# Redesigning a minibinder for phosphoribosylglycinamide formyltransferase

The target is phosphoribosylglycinamide formyltransferase from Archangium, or possibly one domain of it.

Target sequence: MSDAHLERLRPLCLAFPEARETTTFGNPTFQAGTKTFAVLDSYKGTRCLAFKVTPEEQDLLCQQERFFVAPYTGKNGWTCLRLDGKKVDWKEVRQLLERSYRLVALKRMLAALDGAPPAPTRKRATR

Starting binder: SREYMRKVFDLFIKKFGAEEYLQGAGRPTDRADEVTFESVMADPDMLGLVMYVADKHGLLEQAARQ

A model of the two together, with the target as the first chain:
């Protein structure tokens, strides 16, 4: 049976430098190299996206009912977005995924993410 | 208790193995033989992962019955 959440999540996750998909404990898992930045999970009947943020960001996000602190791992920034129920805002998801990726990725991966198409020559022509 | 946690850890490793545990924790998988109860208990991130997964798979309840 296809999983519509996974089909939307996969391309967003795999667009990050050196991102790879694996399965851990039966869950689709996305890693920056060896470090996990996203898991498509089901916790006690709730379909959710697990991702990492700073403790301060976690406090802010979890004031909204669609977010909750990940059980057992939440003290390290792991946070869940509920995917069941209302229509998912996939632009928000992309932003959350980038925040999580940036917390776990290696410096070279971040440099690749921040790399742009060849840039115009920097203007230093005037004083 | 520590005895309960050892039961949970043993059930977890029996079910999933050390390699999948390391992969899920985002750690190099070539160190599977270094995954021990003592090493996991000393690492809150590793312990949190064990507890989360064990809870989802009924291993906390299973360990409590032993």

All structures and outcomes here are computed predictions, and none has been measured in an experiment.

(1) The first mutant combines Leu49Tyr and Tyr52Asp in the binder's fourth helix. In the starting design, our first parent, Leu49 rests against target Phe25. Tyr52 hydrogen-bonds to target Asp41 and nestles against it, Tyr43, Pro71 and Tyr72. Does the pair strengthen, weaken or preserve binding? Result: Weakens, by this estimate. The mutant cannot be placed reliably on the target, so there are no new contacts to read, and neither replacement can be blamed alone.

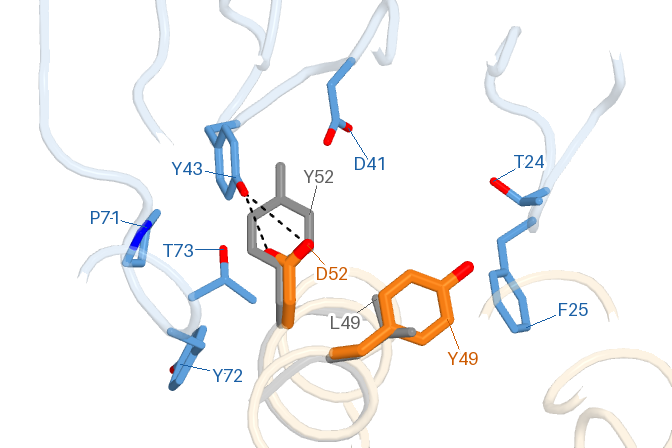
Leu49Tyr and Tyr52Asp, with old side chains in gray, new ones in orange, and target residues including Phe25, Asp41 and Tyr72 in blue. Only one of the repeated predictions is pictured each time, with dashes for its possible hydrogen bonds; only those that persist from model to model count as bonds in the text.

(2) Now Leu49Tyr comes alone, replacing the leucine beside target Phe25. Should it count as a downgrade from the parent? Result: No, it is predicted to be essentially a lateral move, and is not kept. Tyr49 still meets Phe25 and adds a hydrogen bond to target Thr24, while binder Gln23 trades one hydrogen bond for another. This points to Tyr52Asp, a charge set beside the target's acidic Asp41, as the likelier problem in the first mutant.

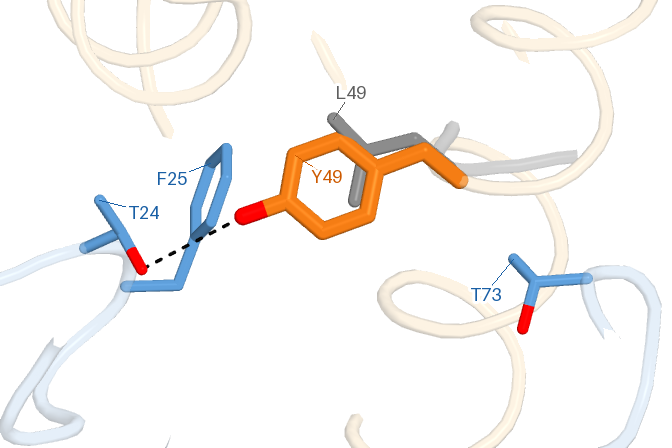
Leu49Tyr with target Thr24, Phe25 and Thr73.

(3) Binder Val53, also in the fourth helix, touches target Phe25 too. Is Val53Ile an upgrade over the parent? Result: No, the prediction is a sideways move, so valine stays. Isoleucine makes the same contact, suggesting that its extra carbon fits but has little to add.

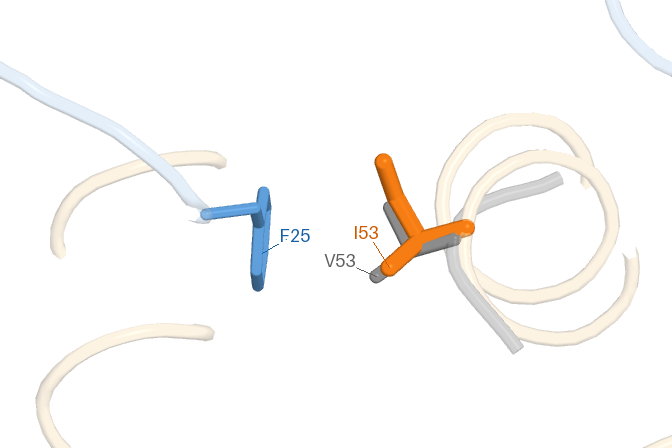
Val53Ile with target Phe25.

(4) Pro28 sits in a binder loop and makes no lasting contact with the target. If we introduce Pro28Phe, does binding go down? Result: No, predicted binding holds steady, and proline stays. The new ring lies against target Gln31 and Thr34, polar residues that may offer little reward to a hydrophobic side chain.

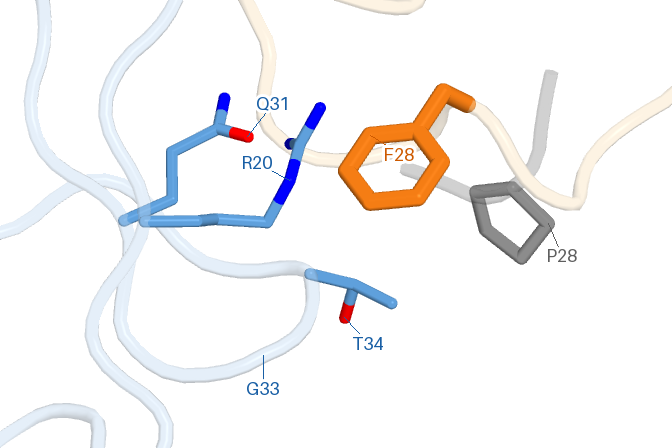
Pro28Phe with target Arg20, Gln31, Gly33 and Thr34.

(5) Tyr21, in the binder's second helix, only grazes target Phe25. Does Tyr21Met damage binding? Result: It doesn't; modelled binding improves, and this mutant becomes the parent. Methionine is just as marginal a partner for Phe25, though binder Gln23 now settles against target Thr24. Removing the bulky ring may help the helix sit better, which would make the benefit indirect.

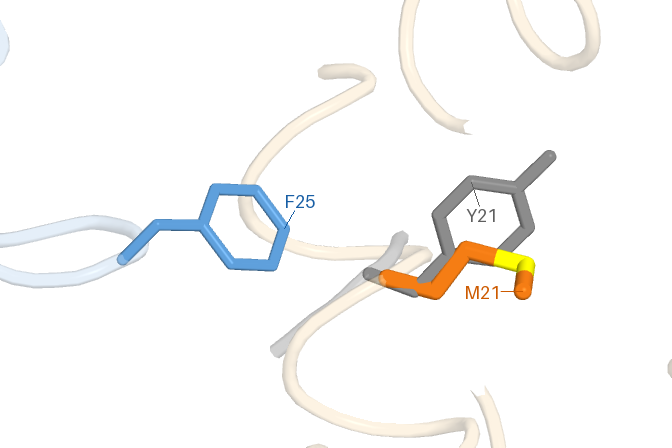
Tyr21Met with target Phe25.

(6) Tyr52Lys replaces the binder ring that hydrogen-bonds to target Asp41 and lies among Tyr43, Pro71 and Tyr72. Is binding likely to be strengthened, weakened or preserved? Result: Weakened, by this estimate, so tyrosine stays. Lysine runs along target Tyr72 and Thr73, gives up the other contacts and forms no salt bridge with Asp41. This largely aromatic patch seems a poor home for a charged group, even with an opposite charge nearby.

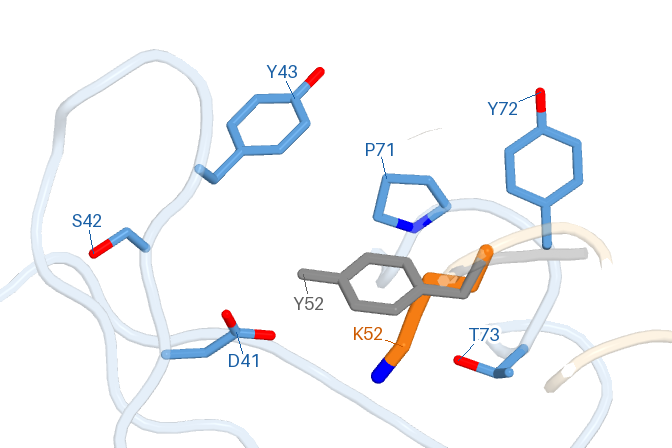
Tyr52Lys with target Asp41, Tyr43, Pro71, Tyr72 and Thr73.

(7) Glu20, in the binder's second helix, leans on target Phe25 and hydrogen-bonds to its backbone. Should Glu20Gln be considered a downgrade? Result: No, the computed outcome is about level, and the parent stands. Glutamine reproduces both contacts, so shape and hydrogen bonding probably matter more here than negative charge.

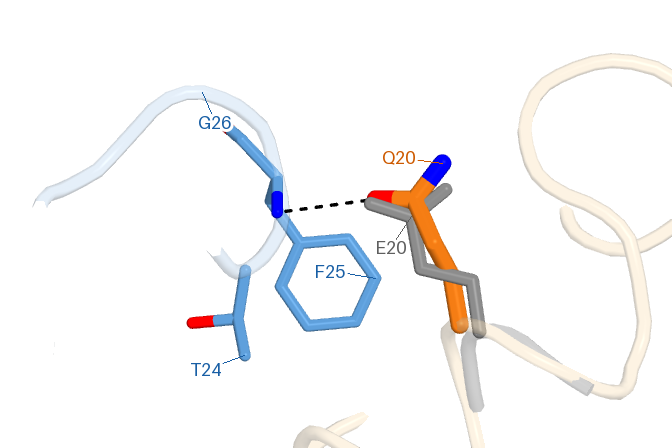
Glu20Gln with target Thr24, Phe25 and Gly26.

(8) Phe12Asn and Glu20Arg change two binder residues that touch target Phe25: a ring in the first helix, and the glutamate that bonds to its backbone. Is this pair an upgrade? Result: No, it's a predicted downgrade and is dropped. No dependable bound structure emerges. Asparagine offers less nonpolar surface, and arginine's side chain cannot accept a hydrogen bond as glutamate's does, so either could be responsible.

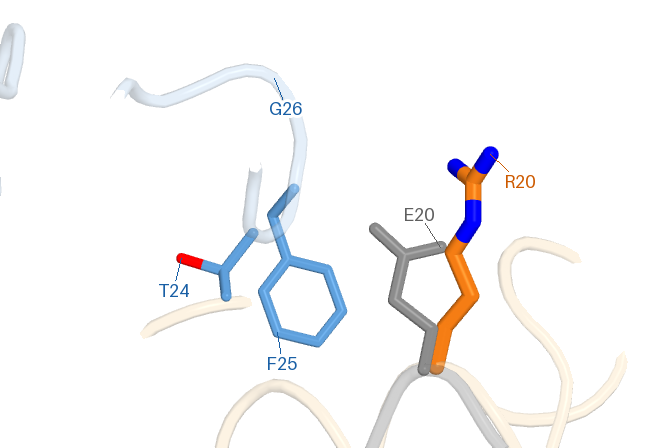
Glu20Arg with target Thr24, Phe25 and Gly26.

(9) Binder Met21 brushes target Phe25, while binder Arg27, in a loop, holds its positive charge near target Lys35. If we introduce Met21Leu and Arg27Lys, does binding go down? Result: No, predicted binding goes up, and both replacements enter the parent. Leu21 still hardly reaches Phe25, and Lys27 has no persistent target contact. Lysine is also positive but no longer sits close to Lys35, so reduced repulsion is plausible, although the two effects cannot be separated.

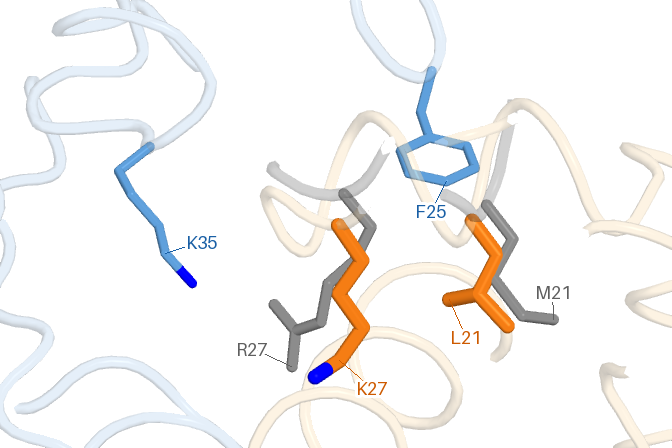
Met21Leu and Arg27Lys with target Phe25 and Lys35.

(10) Leu49Tyr is tried on the current parent, where the leucine still contacts target Phe25. Does it damage binding? Result: It does; predicted binding suffers badly, and leucine stays. Tyr49 touches target Phe25 and Thr73, without the hydrogen bond to Thr24 seen earlier. Binder Gly26 loses a backbone hydrogen bond to target Thr34, while binder Asp55 and Lys56 gain contacts. These shifts hardly explain so large a drop, but a replacement tolerated in one parent can evidently be costly in another.

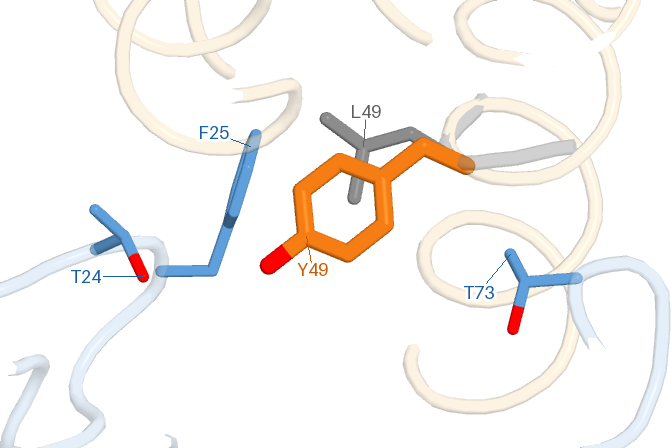
Leu49Tyr with target Thr24, Phe25 and Thr73.

(11) Lys56, in the binder's fourth helix, forms a salt bridge with target Asp41 and a hydrogen bond to the backbone of Ser42. Leu60, in the fifth helix, just reaches target Tyr72. Do Lys56Glu and Leu60Lys together strengthen, weaken or preserve binding? Result: They strengthen it, by this estimate, and both are carried forward. Lys60 hydrogen-bonds to Tyr72 and Glu56 to target Asn27. Binder Asp55 loses its hydrogen bond to Tyr72 but gains contacts with target Tyr43 and a salt bridge with Lys44. The new polar network may outweigh the cost of placing Glu56 near the like-charged Asp41, though neither replacement can take sole credit.

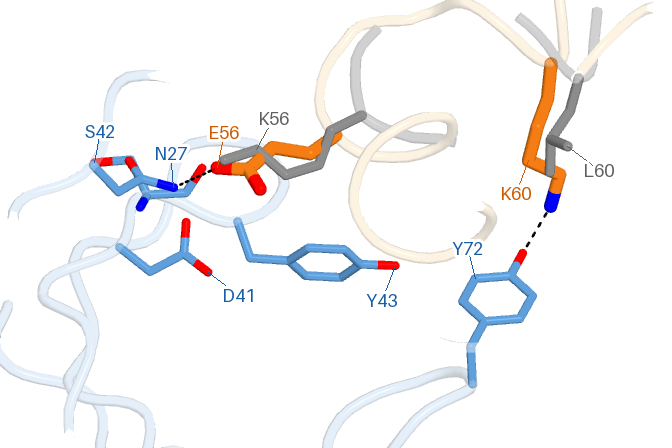
Lys56Glu and Leu60Lys with target Asn27, Asp41, Ser42, Tyr43 and Tyr72.

(12) Gly24, in the binder's second helix, makes only glancing contact with target Thr24, Phe25 and Thr36. Should we regard Gly24Leu as a downgrade? Result: No, it is a predicted upgrade and becomes the parent. Leucine fits against Thr24 and Phe25, and its backbone hydrogen-bonds to Thr36. Elsewhere, binder Asp55 regains its bond to target Tyr72, while binder Leu49 and Glu56 let go of target Phe25 and Asn27, respectively. Leucine probably fills space that glycine leaves empty, and it may also steady the helix.

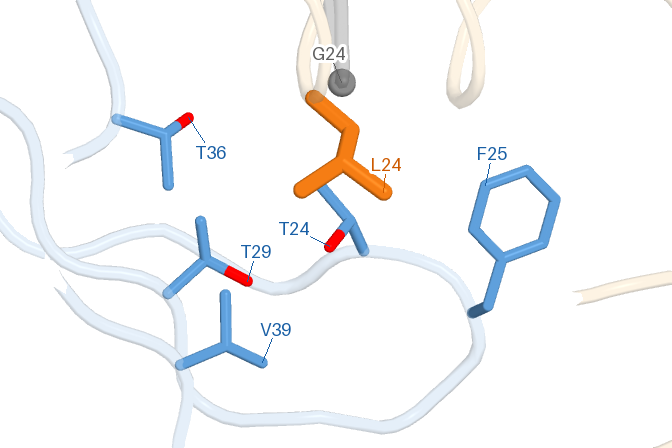
Gly24Leu with target Thr24, Phe25, Thr29, Thr36 and Val39.

(13) Tyr52Val and Asp55Trp both alter the binder's fourth helix. Tyr52 spans target Asp41, Tyr43, Pro71 and Tyr72, while Asp55 pairs with target Lys44 and hydrogen-bonds to Tyr72. Is the combination an upgrade? Result: No, it's a large predicted downgrade, and the parent stands. The bound arrangement is too uncertain to interpret. Valine may be too short for this patch, and tryptophan adds bulk where a salt bridge was, but their shares of the loss are unknown.

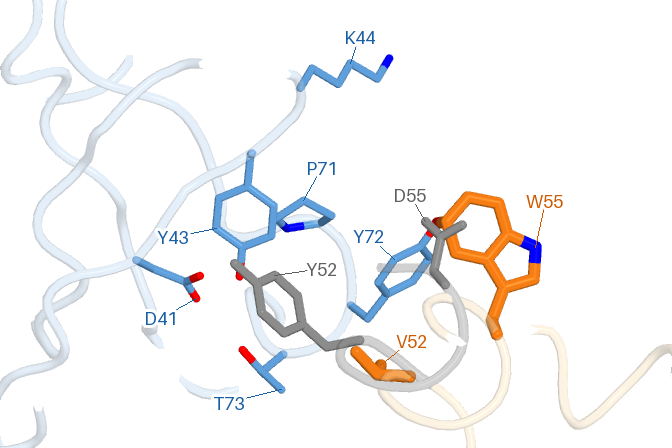
Tyr52Val and Asp55Trp with target Asp41, Tyr43, Lys44, Pro71 and Tyr72.

(14) Tyr52Met changes only that same binder tyrosine, with its hydrogen bond to target Asp41 and its broad packing. Does binding go down? Result: No, it holds steady in the prediction, and tyrosine is retained. Methionine keeps only the contact with target Tyr72, and binder Asp55 loses its salt bridge, so the contacts alone would suggest a loss. A long, uncharged side chain against Tyr72 may be enough here.

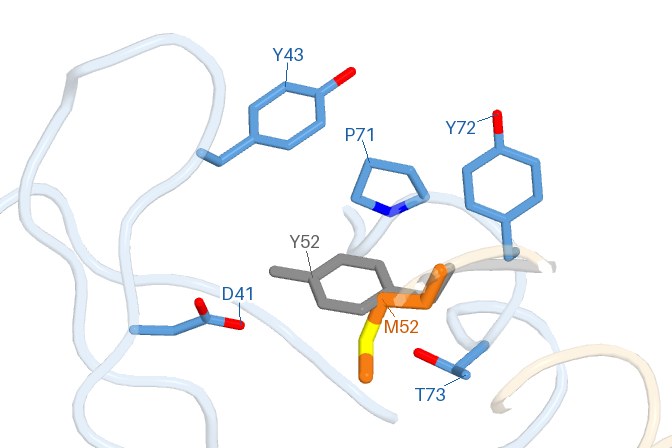
Tyr52Met with target Asp41, Tyr43, Pro71, Tyr72 and Thr73.

(15) Binder Glu20 now lies against both Thr24 and Phe25 of the target, still bonding to the latter's backbone. Does Glu20Gln harm binding in this parent? Result: It doesn't; computed binding is stable, and glutamate stays. Glutamine gives up Thr24 but keeps both interactions with Phe25, again suggesting that the charge is dispensable.

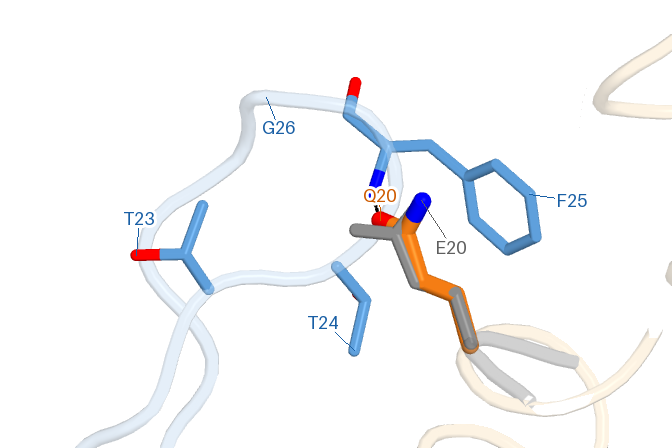
Glu20Gln with target Thr23, Thr24, Phe25 and Gly26.

(16) Pro28Ile replaces the binder's loop proline, which still has no regular partner on the target. Does it strengthen, weaken or preserve binding? Result: Weakens it sharply, by this estimate, so proline remains. No trustworthy placement is found, leaving no contacts to explain the loss. Since phenylalanine is tolerated in an earlier parent, proline itself may not be essential. Isoleucine's branching next to the backbone could strain the loop, or this parent could be less forgiving.

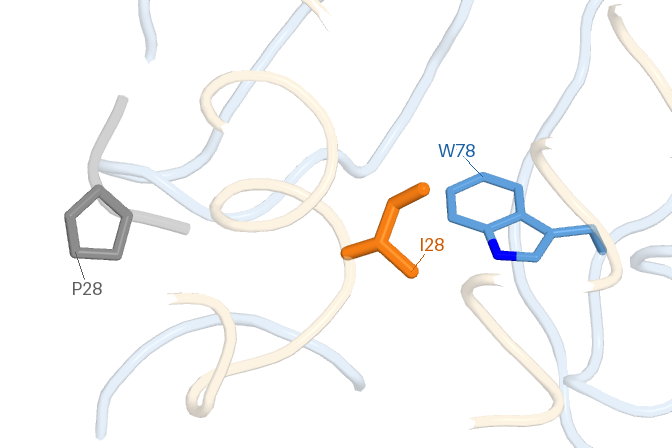
Pro28Ile laid onto the parent's pose, with target Trp78.

(17) Leu21Ser puts a small polar residue in the binder's second helix, where leucine skims target Phe25. Should it count as a downgrade? Result: No, it is modelled as essentially a lateral move, and leucine stays. Serine sits against Phe25, and binder Leu24 adds packing with target Thr36. Position 21 apparently has little need for hydrophobic bulk.

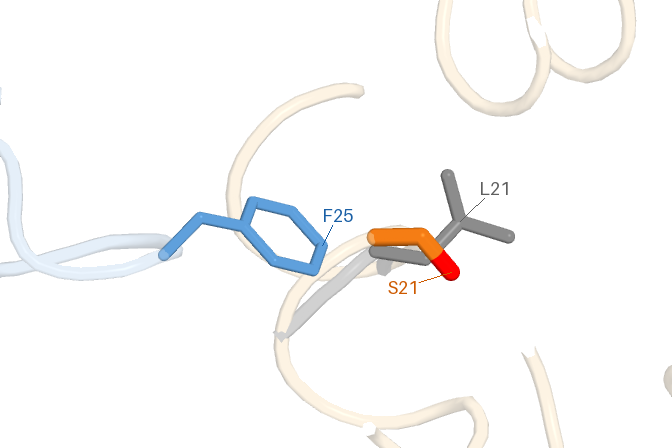
Leu21Ser with target Phe25.

The best design overall is mutant 12, which carries Tyr21Leu, Gly24Leu, Arg27Lys, Lys56Glu and Leu60Lys relative to the start. It is predicted to bind far better than the starting design, and its interface is modelled with confidence.

Final binder: SREYMRKVFDLFIKKFGAEELLQLAGKPTDRADEVTFESVMADPDMLGLVMYVADEHGLKEQAARQ

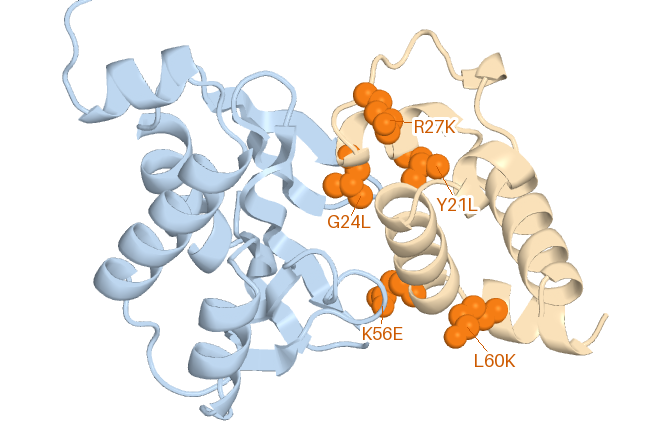
The final complex, with the target in pale blue, the binder in pale orange and side chains that differ from the start as orange spheres.

What does this target want from a binder? The predictions favor covering two patches. The first centers on target Phe25, surrounded by the binder's nonpolar Phe12, Phe16, Leu24 and Val53. Leucine beats glycine at 24, and isoleucine serves as well as valine at 53. Binder position 20 suits glutamate or glutamine, either of which hydrogen-bonds to the Phe25 backbone, while binder Gln23 bonds to target Thr22 and Gln31.

The second patch centers on target Tyr72 and Tyr43. Here the predictions favor a large, uncharged side chain at binder position 52, either tyrosine or methionine, next to Met51. Polar binder residues complete the interface: Asp55 engages target Lys44 and Tyr72, Glu56 meets Tyr43 and the Lys44 backbone, Lys60 bonds to Tyr72, and Asp45 bonds to Asn76.

The predictions argue against a charge at binder position 52, tyrosine at 21, isoleucine at 28 and, depending on the parent, tyrosine at 49. They also disfavor Phe12Asn with Glu20Arg, and Tyr52Val with Asp55Trp, each judged only as a pair. Keeping positive charge clear of target Lys35 may help. Extra contacts do not always improve predicted binding, so each replacement is best judged in the parent that will carry it.